# Nanobody substitutions against canine S100-A4

The target is protein S100-A4 from the dog, Canis lupus familiaris.

Target sequence: MTFPLEKALDVMVSTFHKYSGKEGDKFKLNRSELKELLMRELPSFLGKRTDEAAFQKLMSNLDSNRDNEVDFQEYCVFLSCVAMMCNEFFEGFPDKQPRKK

Starting nanobody, numbered sequentially along the chain: QVQLVETGGGLVQPGGSLRLSCTASGFTFSKANMNWVRQAPGKGLEWLSGITQLFDLTYYADSVKGRFTISRDNAKNTLYLQMNSLQPDDTAVYFCAKEKGPLLFFGGIENMDIWGQGTQVTVSS

This is the structural model for those sequences.
Amino acid sequence: MTFPLEKALDVMVSTFHKYSGKEGDKFKLNRSELKELLMRELPSFLGKRTDEAAFQKLMSNLDSNRDNEVDFQEYCVFLSCVAMMCNEFFEGFPDKQPRKK
Amino acid sequence: QVQLVETGGGLVQPGGSLRLSCTASGFTFSKANMNWVRQAPGKGLEWLSGITQLFDLTYYADSVKGRFTISRDNAKNTLYLQMNSLQPDDTAVYFCAKEKGPLLFFGGIENMDIWGQGTQVTVSS
Repeated sequence: MTFPLEKALDVMVSTFHKYSGKEGDKFKLNRSELKELLMRELPSFLGKRTDEAAFQKLMSNLDSNRDNEVDFQEYCVFLSCVAMMCNEFFEGFPDKQPRKK
Repeated sequence: QVQLVETGGGLVQPGGSLRLSCTASGFTFSKANMNWVRQAPGKGLEWLSGITQLFDLTYYADSVKGRFTISRDNAKNTLYLQMNSLQPDDTAVYFCAKEKGPLLFFGGIENMDIWGQGTQVTVSS
């Protein structure tokens, strides 16, 4: 009895906390934790060039307050960006585009 | 309909510079991972540089890092490659290519679904 969207939200939240460290009172991802999260949980989105410079550039674009960490809100925005990328793929076909609404 | 057209190739002396342009039509340019790839005479395809749809992140092969700069102008649907300090080994046909998404970084040459016809760059003294 598992509703797919509810499971997806649960996995999204639990995945963040799995990587933000064993310090439960620190709810942020540093660069190495973000890298590990992406490599282990979203490997098909990374492609072949996943060096340290790549992760630093991504981190810099997510870390709006420049503390070199990604909080849960920033992580959710990031996942929303990834979801929108997936949606644009379906809408990018020149002849037929799936209608979402 | 869907088309990529490269321009800006030509003959240049070693140490010289060229700027390649790639004009896109028939797809939403700003929502695509775009790449430059070259093929030297008698050799296979070599990926050079890419710019991502998310955040316009730029990446370079080690062979061109520090010498080449990728950029794009979404208002003009145009991808650019600024090439500095050109060497004879840079002689090749240069292609722009659209990559299938979604990717945060790059999937490699086999993931590219739309290619231009290419522009010749010759570096010779």

None of these binders has been made or tested, so all structures and binding effects are predictions.

## 1. Leucine 103 to tyrosine

The binder's Leu103, in CDR3, rests against target Phe45. With tyrosine there, predicted binding is weaker than for the starting design. The candidate has no reliable pose, so contacts cannot explain the loss.

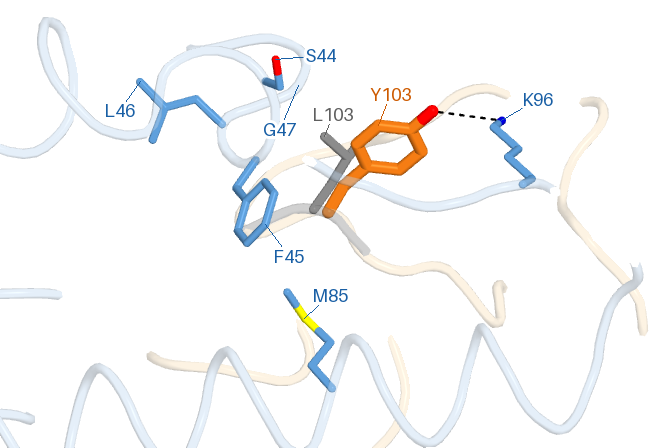
Leucine 103 (gray) to tyrosine (orange), with target residues in blue, including Phe45, Leu46 and Gly47. Here and below, any dashes link polar atoms that lie close in one sampled model; some don't hold up in repeat predictions, and the text doesn't count them.

## 2. Phenylalanine 105 to leucine

Phe105 in CDR3 nestles among target Leu46, Thr50, Ala54, Phe55 and Leu58. Leucine is predicted to diminish binding. Its placement is uncertain, but a smaller side chain may underfill this largely hydrophobic pocket.

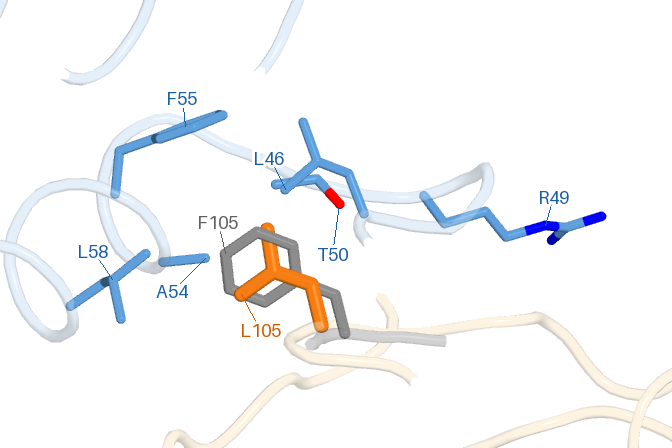
Phenylalanine 105 to leucine, among target Leu46, Ala54, Phe55 and Leu58.

## 3. Proline 102 to isoleucine

The CDR3 residue Pro102 touches target Phe45, Met85 and Phe89. The isoleucine candidate ranks slightly lower. Without a trustworthy pose, the cause remains open.

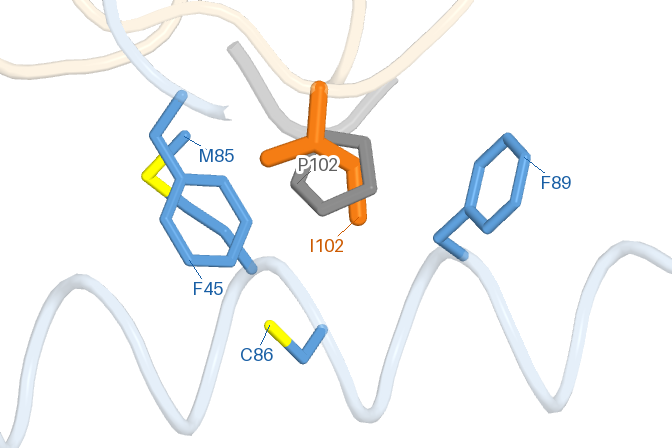
Proline 102 to isoleucine, beside target Phe45, Met85 and Phe89.

## 4. Glutamate 110 to aspartate

Glu110 in CDR3 forms a salt bridge with target Lys48. Shortening it to aspartate is predicted to be harmless, but brings no gain and is not kept. The charge remains, though the model is too uncertain to show whether the bridge does.

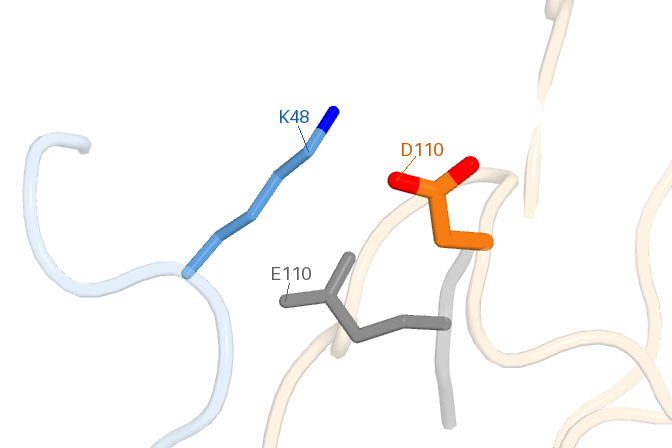
Glutamate 110 to aspartate, with target Lys48.

## 5. Proline 102 to lysine

This substitution puts a positive charge where Pro102 meets target Phe45, Met85 and Phe89. Predicted affinity hardly moves, and proline stays.

Lys102 lies along target Met85 and forms a salt bridge with Glu88, but leaves both aromatic rings. Binder Leu54 and Leu104 also lose touch with Met85, so gains and losses may cancel.

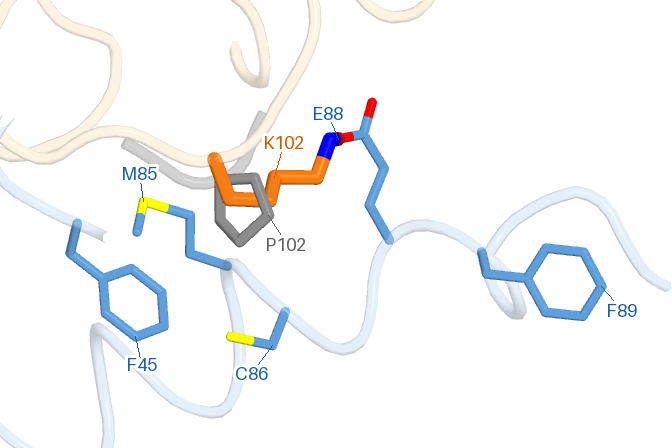
Proline 102 to lysine, near target Phe45, Met85, Glu88 and Phe89.

## 6. Phenylalanine 106 to tyrosine

Phe106 in CDR3 shares a backbone hydrogen bond with target Lys48. Adding a hydroxyl to its ring is predicted to be slightly harmful. No dependable pose is available to suggest why.

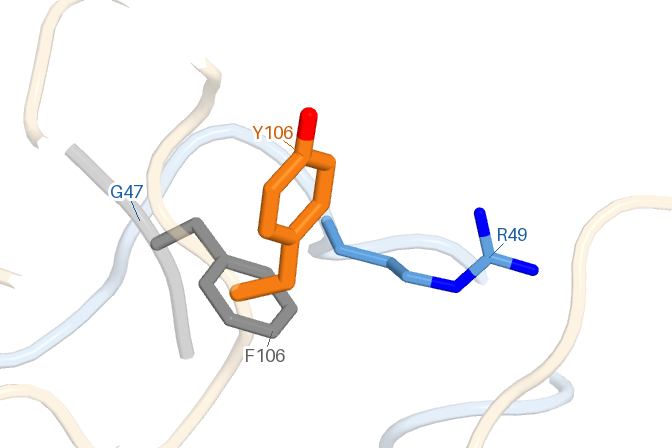
Phenylalanine 106 to tyrosine, next to target Gly47 and Arg49.

## 7. Asparagine 111 to glutamate

Asn111, also in CDR3, has no stable contact with the target. The glutamate candidate ranks about level with the starting design and is set aside. Glu111 finds no partner either, which may explain the indifference, although binder Val2 and Phe27 now reach target Phe93.

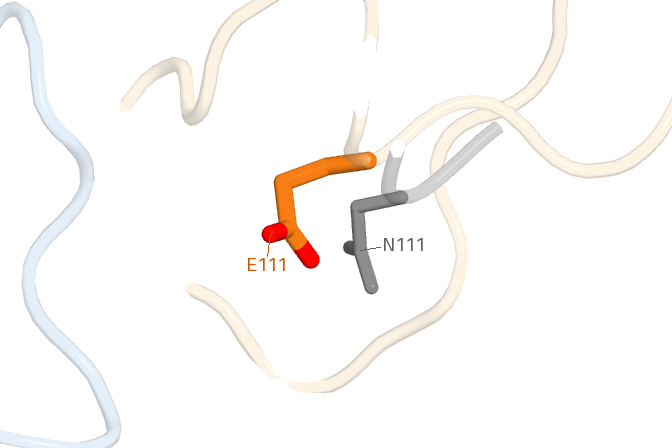
Asparagine 111 to glutamate, with no target residue near enough to draw.

## 8. Lysine 31 to arginine and leucine 103 to tyrosine

Lys31 in CDR1 leans on target Glu88, and binder Leu103 on target Phe45. Replacing both leaves predicted binding about the same, so the starting design remains the current lead. Arginine may offset the penalty of tyrosine alone, but there is no reliable structure to show how.

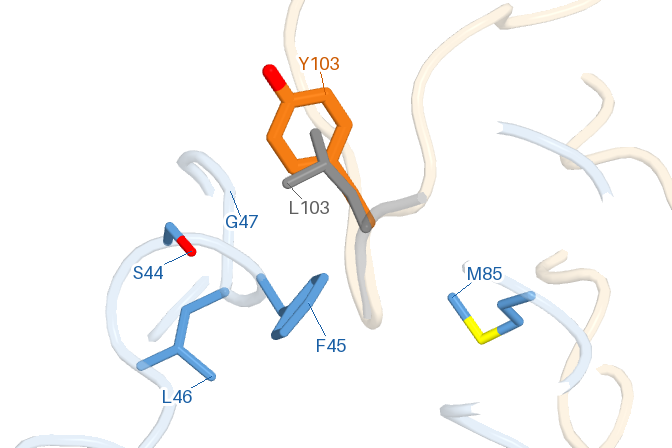
The pair's leucine 103 to tyrosine substitution, near target Phe45, Leu46 and Gly47.

## 9. Glycine 101 to tyrosine

Gly101 in CDR3 only grazes target Phe89. With tyrosine, predicted affinity rises slightly, and this candidate becomes the current lead.

The new ring settles against Phe89, plausibly burying hydrophobic surface that glycine cannot cover. Binder Phe105 gains a backbone hydrogen bond with target Leu46, while binder Pro102 loses target Phe45.

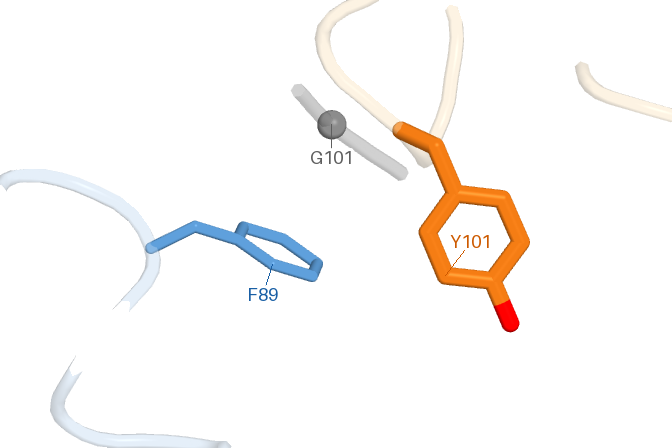
Glycine 101 to tyrosine, beside target Phe89.

## 10. Lysine 31 to arginine

In the current lead, Lys31 touches target Glu88 and forms a salt bridge with it. Arginine is predicted to be harmful.

Arg31 keeps those interactions and adds a bridge to target Glu91, so the contacts do not explain the decline. In general, exposed charge pairs can earn little because they compete with water.

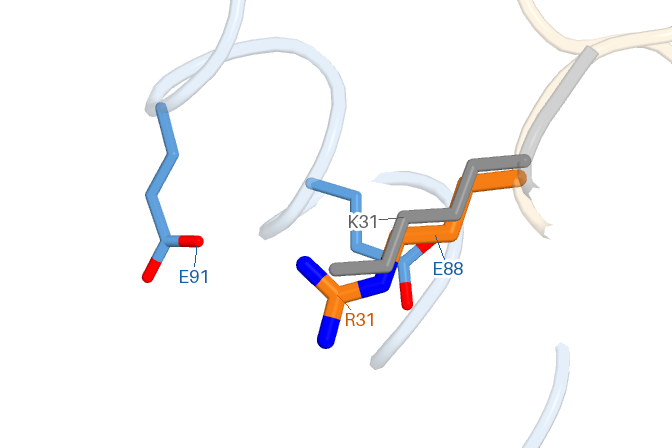
Lysine 31 to arginine, with target Glu88 and Glu91.

## 11. Tyrosine 59 to glutamine

Tyr59 in CDR2 lies against target Arg49. Glutamine is predicted to boost binding and joins Tyr101 in the current lead.

Gln59 hydrogen bonds to the backbone of Arg49, and binder Leu57 gains contact with target Leu58. A flexible amide may suit this stretch of target loop better than a bulky ring.

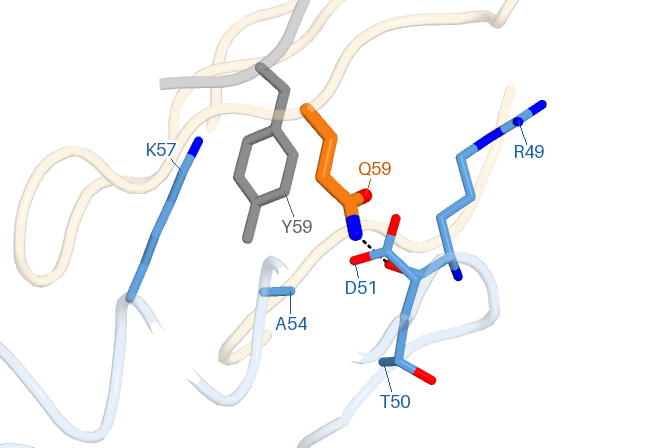
Tyrosine 59 to glutamine, near target Arg49, Thr50 and Asp51.

## 12. Leucine 103 to tyrosine

Leu103 now contacts target Phe45 and Gly47. Predicted binding is stronger with tyrosine, which is carried forward.

Tyr103 spans target Phe45, Leu46 and Gly47, while binder Leu104 trades Phe45 for Leu46. Broader coverage of this segment may help. Since the same substitution ranks lower in candidate 1, the benefit appears to depend on Tyr101, Gln59 or both.

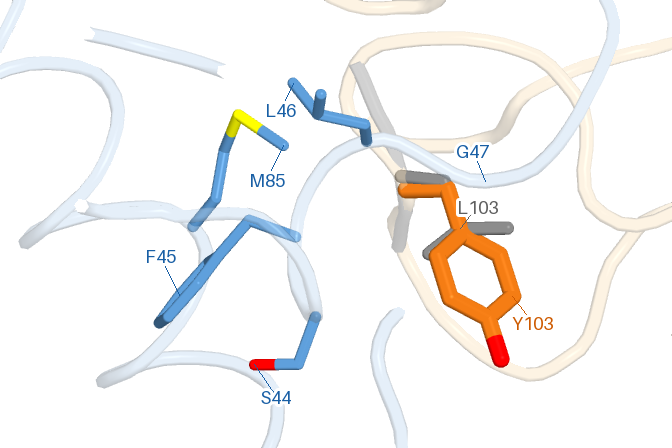
Leucine 103 to tyrosine, alongside target Phe45, Leu46 and Gly47.

## 13. Threonine 28 to tyrosine and lysine 31 to valine

In CDR1, Thr28 has no regular target partner, whereas Lys31 pairs with target Glu88. The double substitution ranks slightly lower than the current lead.

Tyr28 meets Phe93, Lys96, Gln97 and Pro98 in the target's tail and hydrogen bonds to its backbone. Val31 touches target Phe93 and Pro94. Losing the Glu88 bridge or restraining the tail might outweigh these gains, but the substitutions' effects cannot be separated.

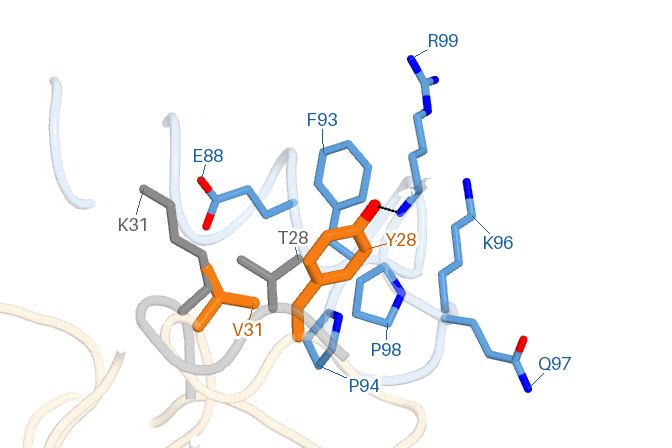
Threonine 28 to tyrosine and lysine 31 to valine, with target Glu88, Phe93 and Lys96 through Arg99.

## 14. Phenylalanine 105 to methionine

Phe105 occupies the pocket lined by target Leu46, Thr50, Ala54, Phe55 and Leu58. Predicted affinity falls with methionine.

Met105 preserves the backbone hydrogen bond to Leu46 but loses packing against both target leucines. Together with candidate 2, this suggests that the pocket favors aromatic bulk over hydrophobicity alone.

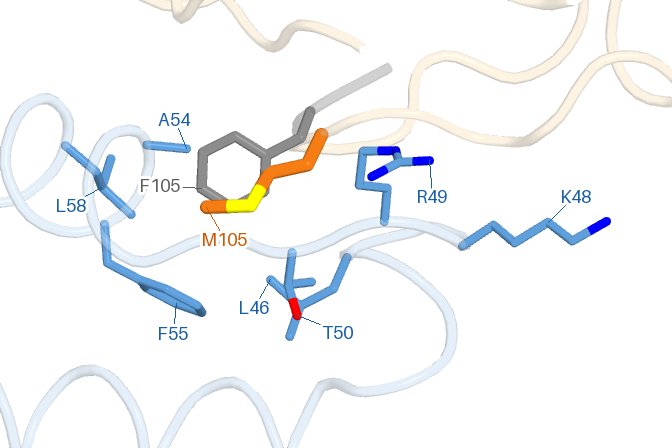
Phenylalanine 105 to methionine, among target Leu46, Ala54, Phe55 and Leu58.

## 15. Phenylalanine 27 to arginine

Phe27 in CDR1 makes no lasting target contact. Arginine is predicted to be harmless, with no advantage, and is not adopted. Arg27 also stays clear of the target. Binder Lys31 loses its bridge to target Glu88, hinting that this pairing is dispensable, perhaps because binder Gln53 hydrogen bonds to Glu88 instead.

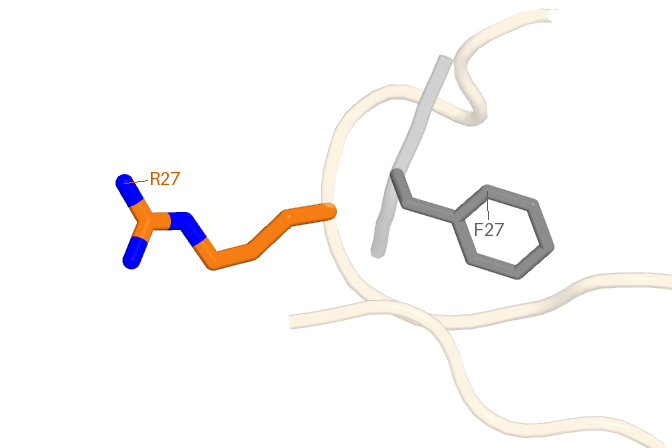
Phenylalanine 27 to arginine, with the old binder overlaid on the new pose and no target residue close enough to draw.

## 16. Alanine 32 to serine and phenylalanine 106 to tyrosine

Ala32 in CDR1 lacks a consistent target contact, while Phe106 bonds backbone to backbone with target Lys48. Together the substitutions are predicted to be helpful, and both are kept.

Ser32 remains unengaged. Tyr106 retains the backbone bond and rests against target Arg49, which also gains a salt bridge with framework Asp62 and a hydrogen bond with the backbone of framework Tyr60. This network may explain the gain. However, Tyr106 alone ranks slightly lower in the starting design and Ser32 is never tried alone, so neither can take the credit.

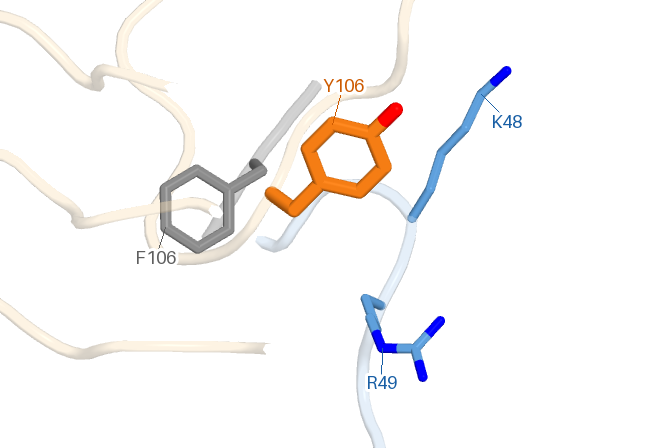
The pair's phenylalanine 106 to tyrosine substitution, with target Lys48 and Arg49.

## The final design and what the target wants

Candidate 16 is the overall best, carrying Ser32, Gln59, Tyr101, Tyr103 and Tyr106. It ranks far higher than the starting design, and its interface is predicted with moderate confidence.

Final sequence: QVQLVETGGGLVQPGGSLRLSCTASGFTFSKSNMNWVRQAPGKGLEWLSGITQLFDLTQYADSVKGRFTISRDNAKNTLYLQMNSLQPDDTAVYFCAKEKYPYLFYGGIENMDIWGQGTQVTVSS

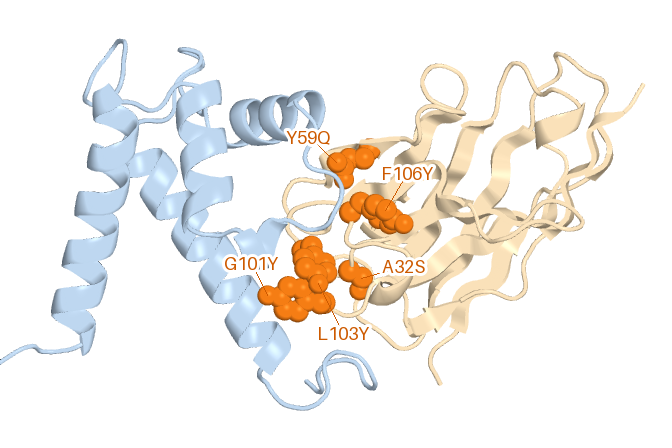
The final complex, with the target pale blue, the binder pale orange and the substituted side chains as orange spheres.

The predictions favor a hydrophobic CDR3 whose backbone pairs with target Phe45, Leu46 and Lys48. The clearest preference is for phenylalanine at binder position 105. Tyrosine suits 101, against target Phe89, and suits 103 once Tyr101 and Gln59 are present. Neither replacement improves on Pro102. Binder Leu54, Phe55, Leu57 and Leu104 add nonpolar packing against the target's helices, though none is varied here.

Around that core, the favored design offers polar partners: Gln59, Asp62 and Tyr106 for target Arg49, an acid at 110 for target Lys48, and lysine at 31 for target Glu88.

The predictions argue against nonaromatic replacements at 105 and against changing position 31 simply to collect more contacts. They also favor retrying a rejected substitution after the surrounding interface has changed.